Scientist: This site, on a bacterial YCII-related domain-containing protein, asks an antibody to cover a small nonpolar patch while satisfying the acidic and basic side chains around it.
The target sequence: MSTVYIVILTYIKPLEEIDAAIPAHVEWLKKGYSEGIFLASGRRIPRNGGVILAKCESFASLEERLREDPFQVLKLATAEIIPFEPSMKTELLDSVF
The starting Fv: VH: QVQLQESGPGLVKPSETLSLTCTVSGFSISGYAWHWVRQAPGKGLEWLGVIVGKNGPLYNTPFTSRLTISVDTSKNQFSLKLSSVTAADTAVYYCARSVHGALLHWGQGTLVTVSS VL: EIVLTQSPDFQSVTPKEKVTITCRASQSDNNKLHWYQQKPDQSPKLLIKHTSTLQSGIPSRFSGSGSGTDFTLTINSLEAEDAATYYCQQNGPTDDTFGQGTKLEIK

The two are predicted to dock like this:
């Protein structure tokens, strides 16, 4: 069994400030994808934050990674990490987790 | 091996703009968090702000109207400008890099004196 | 703004003593609390990150603990080179702040 993580980002600044930092945030996301840590990410609906789906060694290593997120460094968003163990999933996800 | 070095004038006249540059070696400035921190003589440390690559910056609230932090990626440098200085701005100014939110790499500091 | 209040402001200590420095935050539950050592005419040096994680290269006589609003830096068996000023720092959702500092002198 492997642990999968839902990261919920909630914006705490006006969208104009968020938008200004999106390029740096995207570069940070790309590093997570290239290392196989991030599986999916996107905007929340309504647009008050984002969600990241991650597969990571541990809760602590994901926390360290999130501390480098420009949204965290620039104090633009808070992050909540929800670990779960997938007990049911579509077979399309068998190669992922 | 990351090294940071502050440079700029050591003496600034009141009402003028204090301008400092931090030169980074051993590491690309892009994609990392870079801070300015100061320390008035005999006083504690005061955080001024942070920039992430070219993005942000975020300033300590009392400085929002006077402070500018910027990056020059071609020179691997980031800079501080503090306008309308007074004697209260006399301090040692440090540049620093944060790693996982903690200020791990520091420059040696440069004293800036605000005096007529 | 989160205010960090250190205690004591100053302490004269004997080598090999155990020394405890406290940092109290005005708001709770931030594991973004770090400790720095600063010797005269030197840059600050990171000792402890995230409450209790010892930075690489720092002697094991240094340790950190705490939770909520109350945090502690401990120096077990103090050495003469530990004479310095110590600062706590937080980098939570509000502006980063430092404690006012604790100066240790060796006697």
């Amino acid at each position: 069994m492997s642990t999968v993580y839902i990261v919920i980002l909630t914006y705490i600044k006006p969208l104009e400030e968020i938008d200004a930092a999106i390029p740096a945030h995207v570069e940070w996301l790309k590093k997570g994808y290239s290392e196989g840590i991030f599986l999916a990410s996107g905007r929340r609906i309504p647009r008050n934050g984002g969600v990241i789906l991650a597969k990571c060694e541990s809760f602590a290593s994901l926390e360290e990674r999130l501390r480098e997120d420009p949204f965290q460094v620039l104090k633009l968003a808070t992050a909540e990490i929800i670990p779960f163990e997938p007990s049911m999933k579509t077979e399309l996800l068998d190669s992922v987790f | 091996q990351v090294q940071l070095q502050e440079s700029g004038p050591g003496l600034v006249k009141p009402s003028e703009t204090l301008s400092l540059t931090c030169t980074v070696s051993g590491f690309s400035i892009s994609g990392y968090a870079w801070h300015w921190v100061r320390q008035a003589p005999g006083k504690g440390l005061e955080w001024l702000g942070v920039i992430v690559g070219k993005n942000g910056p975020l300033y300590n609230t009392p400085f929002t109207s006077r402070l500018t932090i910027s990056v020059d990626t071609s020179k691997n440098q980031f800079s501080l400008k503090l306008s309308s200085v007074t004697a209260a701005d006399t301090a040692v100014y440090y540049c620093a890099r944060s790693v996982h939110g903690a200020l791990l790499h520091w420059g040696q500091g440069t004293l800036v004196t605000v005096s007529s | 703004e989160i205010v960090l209040t250190q205690s004591p402001d100053f302490q004269s200590v004997t080598p090999k003593e155990k020394v405890t420095i406290t940092c109290r935050a005005s708001q709770s539950d931030n594991n973004k609390l770090h400790w720095y050592q600063q010797k005269p005419d030197q840059s600050p040096k990171l000792l402890i990150k995230h409450t209790s994680t010892l930075q690489s290269g720092i002697p094991s006589r240094f340790s950190g603990s705490g939770s909520g609003t109350d945090f502690t830096l401990t120096i077990n068996s103090l050495e003469a080179e530990d004479a310095a000023t110590y600062y706590c720092q937080q980098n939570g959702p509000t502006d980063d702040t430092f404690g006012q500092g604790t100066k240790l002198e060796i006697k």
How does it meet those demands?

Colleague: Every structure and outcome here is a computed prediction, and none is measured. HC and LC mark the antibody's heavy and light chains, each numbered sequentially. In CDR-H2, HC V50, V52 and L58 together cover target P70, V73, L74 and K75. In CDR-L3, LC D96 forms a salt bridge with target K75, which also hydrogen-bonds to the backbones of LC N91, G92 and T94. CDR-H3 meets target E64, R67 and E68.

Scientist: How does HC V52M + LC N91Y fare?

Colleague: It is predicted to be severely damaging. HC V52 rests on target P70, V73 and L74, and LC N91 helps hold target K75. Larger side chains may crowd either spot, but the candidate has no reliable pose, and neither mutation can be singled out.

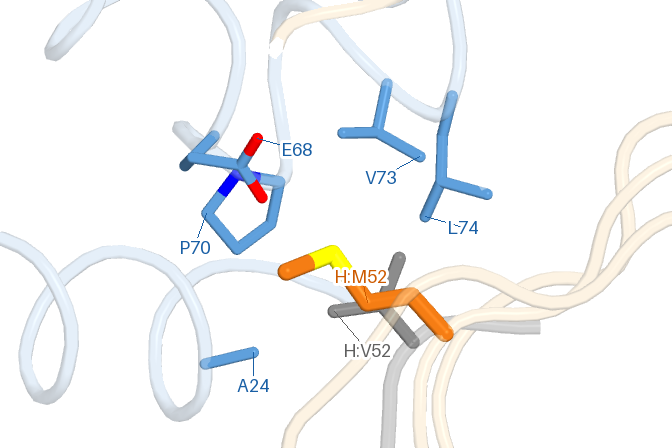
HC V52M near target P70, V73 and L74, with the old side chain gray, the new one orange and the target residues blue. In every panel, a dashed line is a polar contact in that particular model; the text follows the consensus of the predictions, so the two can differ.

Scientist: What about LC G92Y?

Colleague: The modelled interface deteriorates sharply. The glycine offers its backbone to target K75, and with tyrosine the antibody cannot be placed with confidence. The loop probably needs glycine's small size or flexibility.

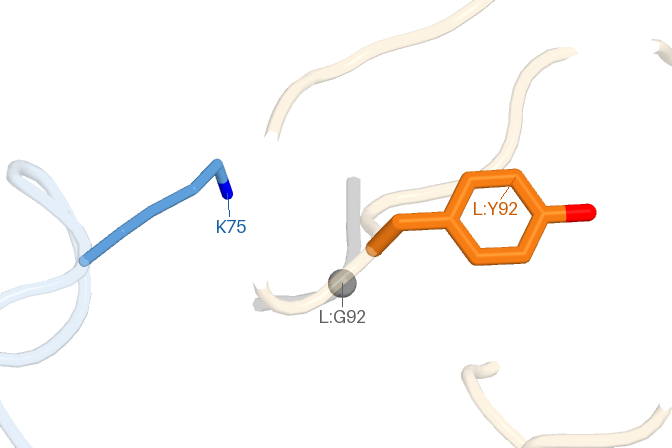
LC G92Y beside target K75.

Scientist: And HC P57T + HC H100G?

Colleague: That is computed to be favorable, and it becomes the parent, the design that further mutations build on. HC H100 lies against target E64, R67 and E68 with several hydrogen bonds, whereas glycine keeps only the backbone bond to E68. HC position 57 grazes target L74 either way, and HC N55 loses its packing on target A24. These contacts do not explain the gain or assign it to one mutation.

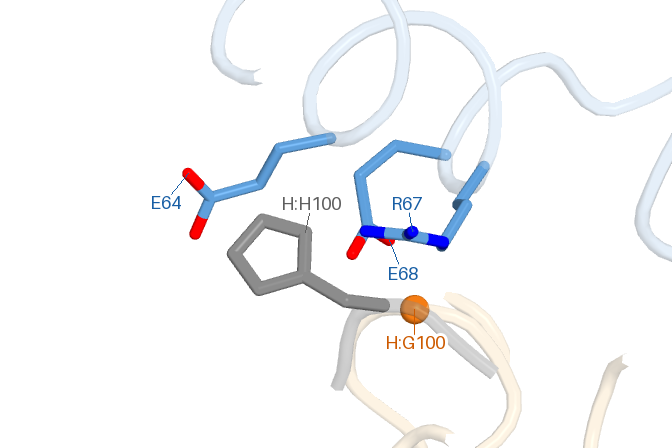
HC H100G with target E64, R67 and E68.

Scientist: What does LC T94D + LC D95V do?

Colleague: The modelled interface improves, so both are carried forward. LC position 94 only brushes target K75, in parent and candidate alike, while LC V95 gains a faint contact with it that the aspartate lacks. Moving the negative charge along CDR-L3 may suit the lysine, though the evidence is thin.

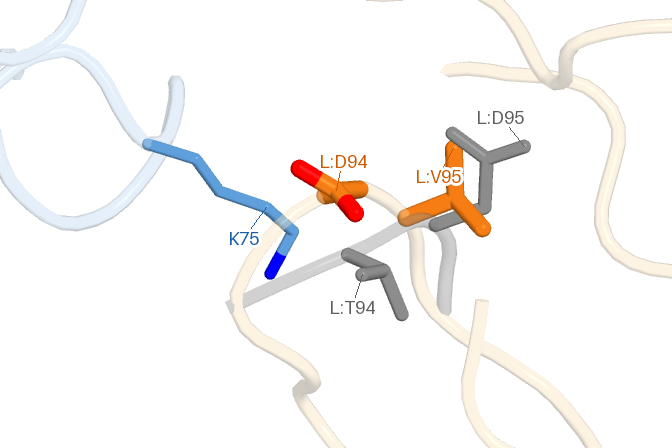
LC T94D + LC D95V near target K75.

Scientist: How about HC V50T?

Colleague: It is predicted to be tolerated, with no real change, and the parent stays. Both residues lightly touch target V73 and L74. Threonine has valine's branched shape, which may be enough here.

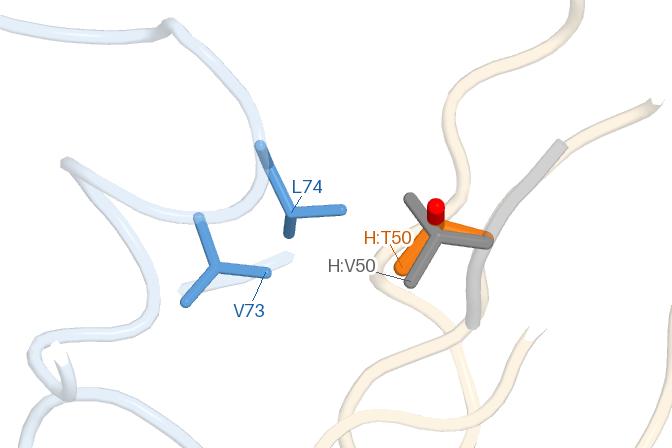
HC V50T beside target V73 and L74.

Scientist: What happens with HC L58A + LC D96Q?

Colleague: The pair is computed to be highly unfavorable, and no dependable pose emerges. Alanine removes most of the side chain that covers target L74 and K75, and glutamine removes the charge that pairs with K75. Either loss could be responsible.

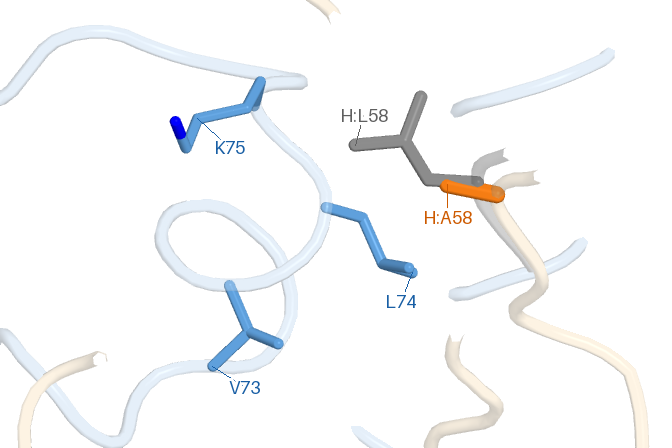
HC L58A with target V73, L74 and K75.

Scientist: And the reversion LC D94T?

Colleague: The modelled interface is essentially unchanged, so the parent keeps LC D94. Either residue just skims target K75. The aspartate therefore looks dispensable, which suggests that LC D95V supplies the earlier gain.

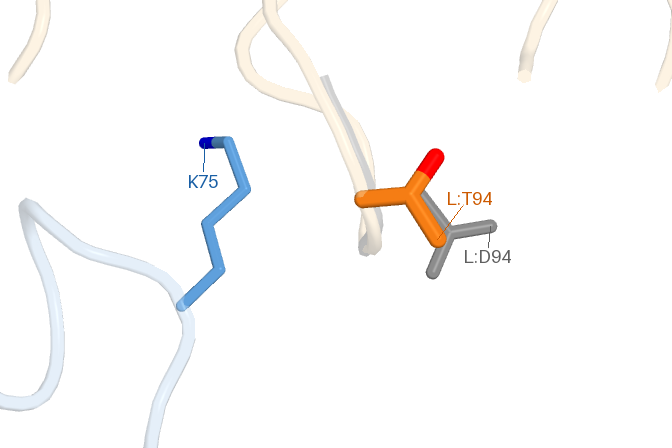
LC D94T near target K75.

Scientist: What comes of HC G100I?

Colleague: It is predicted to be damaging. Isoleucine keeps the backbone bond to target E68 and adds packing against E64, R67 and E68, but LC H50 in CDR-L2 loses its contact with target R67. A bulky hydrocarbon is plausibly a poor neighbor for these charged residues.

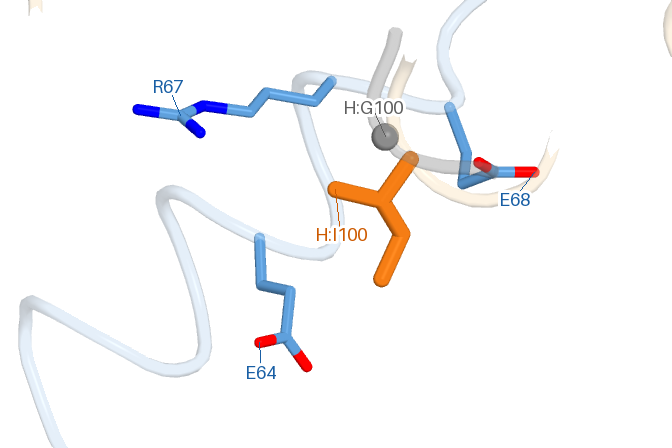
HC G100I among target E64, R67 and E68.

Scientist: How does HC L58M + HC G100N compare?

Colleague: The modelled interface deteriorates greatly. Methionine covers target L74 and K75 as leucine does, and asparagine keeps the backbone bond to target E68 while reaching R67. The contacts offer no clear explanation.

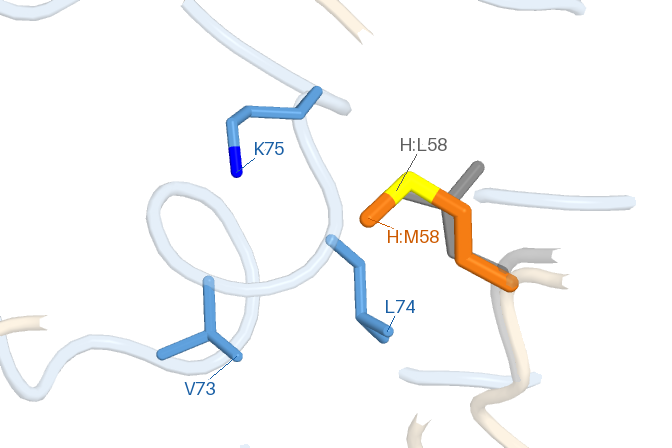
HC L58M beside target V73, L74 and K75.

Scientist: What about HC G53I + LC G92Y?

Colleague: This candidate is computed to be very unfavorable, with no trustworthy placement. In the parent, HC G53 in CDR-H2 grazes target A24 and the LC G92 backbone bonds to target K75. LC G92Y is severely damaging alone, so the pair says little about the isoleucine.

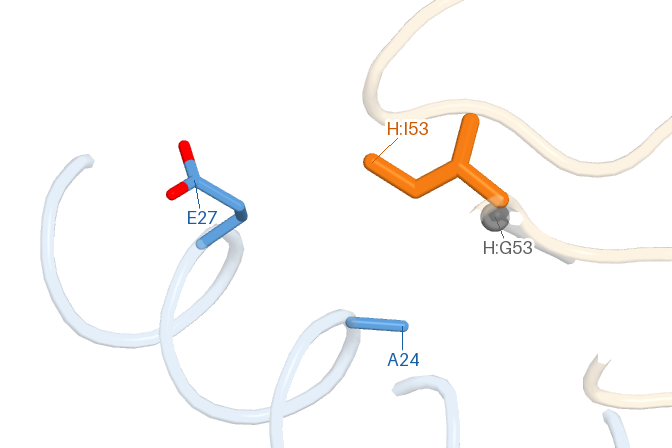
HC G53I near target A24 and E27.

Scientist: And HC G100P + LC D96E?

Colleague: Together they are predicted to be highly damaging. Proline lies against target E64, R67 and E68 but loses the backbone bond, consistent with its lack of an amide hydrogen. Glutamate keeps the charge yet loses the salt bridge to target K75, perhaps through its extra length. New packing of HC A33 on target V73 does not compensate.

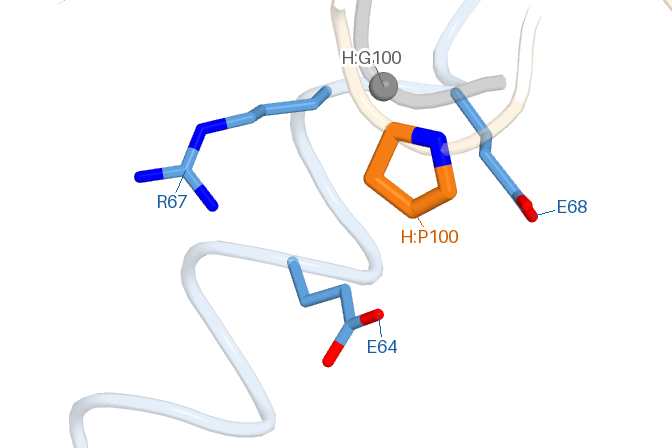
HC G100P with target E64, R67 and E68.

Scientist: What does HC V50S do?

Colleague: It is computed to be unfavorable. Serine retains the light touch on target L74 but loses that on V73. Since threonine is tolerated, the likely problem is the missing branch rather than the hydroxyl.

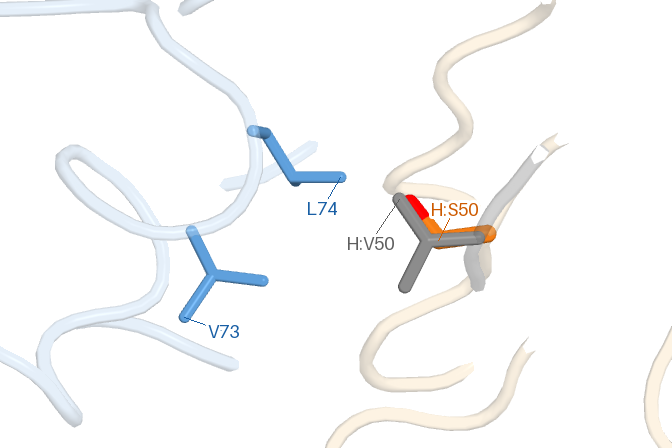
HC V50S near target V73 and L74.

Scientist: How does HC G31Y + HC N55D fare?

Colleague: The modelled interface deteriorates. In CDR-H1, tyrosine turns a glancing contact with target K31 into packing, while HC position 55 stays at the fringe of target A20. The added bulk or the added charge might be costly, but the contacts do not say which.

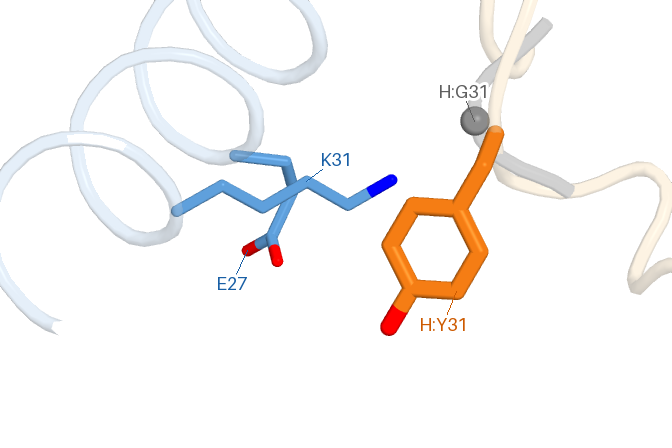
HC G31Y beside target E27 and K31.

Scientist: And HC Y32H?

Colleague: It is predicted to be advantageous and joins the parent. Neither residue makes a lasting contact with the target, so the interface does not explain it. An effect on the shape of CDR-H1 is one possibility.

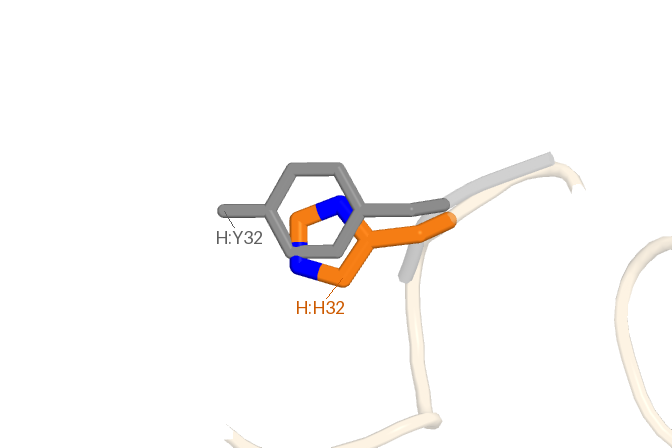
HC Y32H, with no target residue close enough to be drawn.

Scientist: What happens with HC G53F + LC N91V?

Colleague: That is computed to be strongly unfavorable. Where glycine only grazes target A24, phenylalanine presses on P23, A24 and E27, and HC V50 settles onto target V73. LC position 91 has only marginal contact with target K75 before and after. The extra packing may come at the price of loop strain.

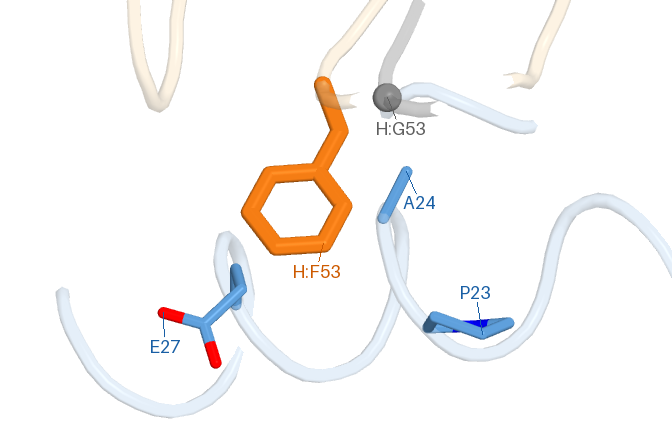
HC G53F with target P23, A24 and E27.

Scientist: What about HC G53I alone?

Colleague: It is predicted to be severely damaging. Isoleucine just brushes target A24, as glycine does, so I infer that the cost lies in the conformation of CDR-H2. Glycine allows backbone angles that both isoleucine and phenylalanine resist.

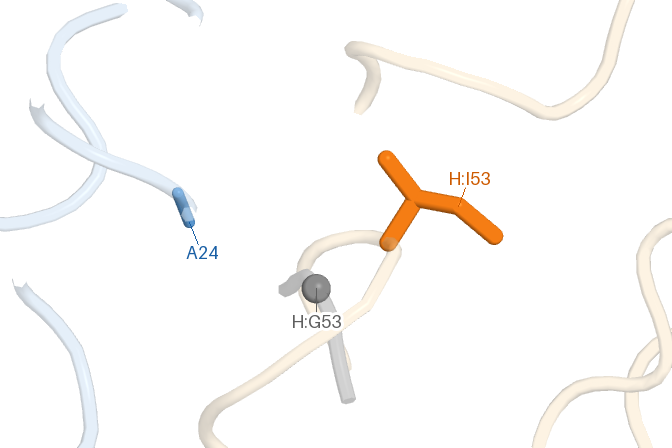
HC G53I beside target A24.

Scientist: How about HC G56F?

Colleague: The modelled interface deteriorates steeply. Glycine lightly touches target A20 and L74, while phenylalanine spreads over A20, A21, A24 and L74. Those partners suit an aromatic ring, so the likelier trouble is again a CDR-H2 backbone that needs glycine.

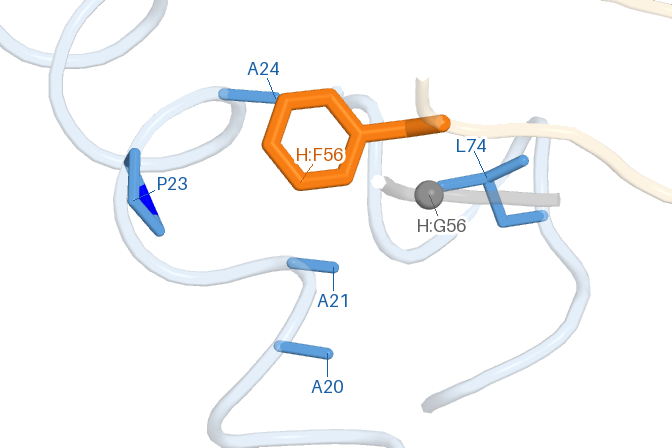
HC G56F near target A20, A21, A24 and L74.

Scientist: Which candidate is best overall?

Colleague: The one carrying HC Y32H + HC P57T + HC H100G + LC T94D + LC D95V. It is computed to be far more favorable than the start, with a confidently predicted interface.
Its sequence: VH: QVQLQESGPGLVKPSETLSLTCTVSGFSISGHAWHWVRQAPGKGLEWLGVIVGKNGTLYNTPFTSRLTISVDTSKNQFSLKLSSVTAADTAVYYCARSVGGALLHWGQGTLVTVSS VL: EIVLTQSPDFQSVTPKEKVTITCRASQSDNNKLHWYQQKPDQSPKLLIKHTSTLQSGIPSRFSGSGSGTDFTLTINSLEAEDAATYYCQQNGPDVDTFGQGTKLEIK

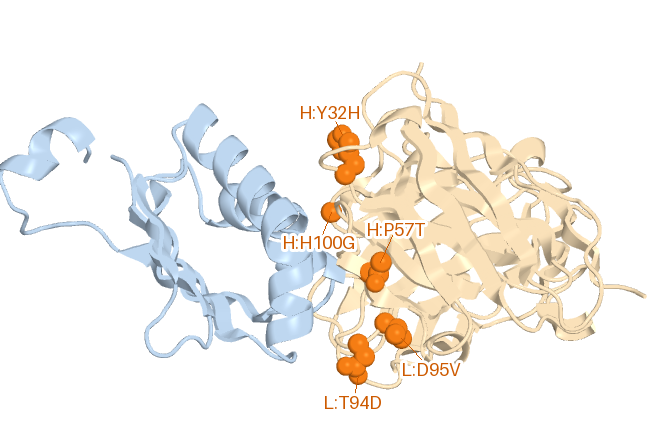
The whole final complex, with the target pale blue, the binder pale orange and the side chains that differ from the start as orange spheres.

Scientist: So what does this target want from a binder?

Colleague: The predictions favor aliphatic side chains over the nonpolar patch, with HC V52 on target P70, V73 and L74, HC L58 on target L74 and K75, and a small branched residue at HC position 50. For the charge of target K75, they favor the short carboxylate of LC D96 and the backbone of LC G92. The case for HC V52, HC L58 and LC D96 rests on contacts and paired mutations, so their exact requirements are less certain.

At the charged edge, they favor HC G100 bonding through its backbone to target E68, with LC H50 against target R67. HC H32 and probably LC V95 help despite little or no contact. They disfavor bulky replacements for HC G53, G56 and G100 or LC G92, even where the new side chain touches more of the target.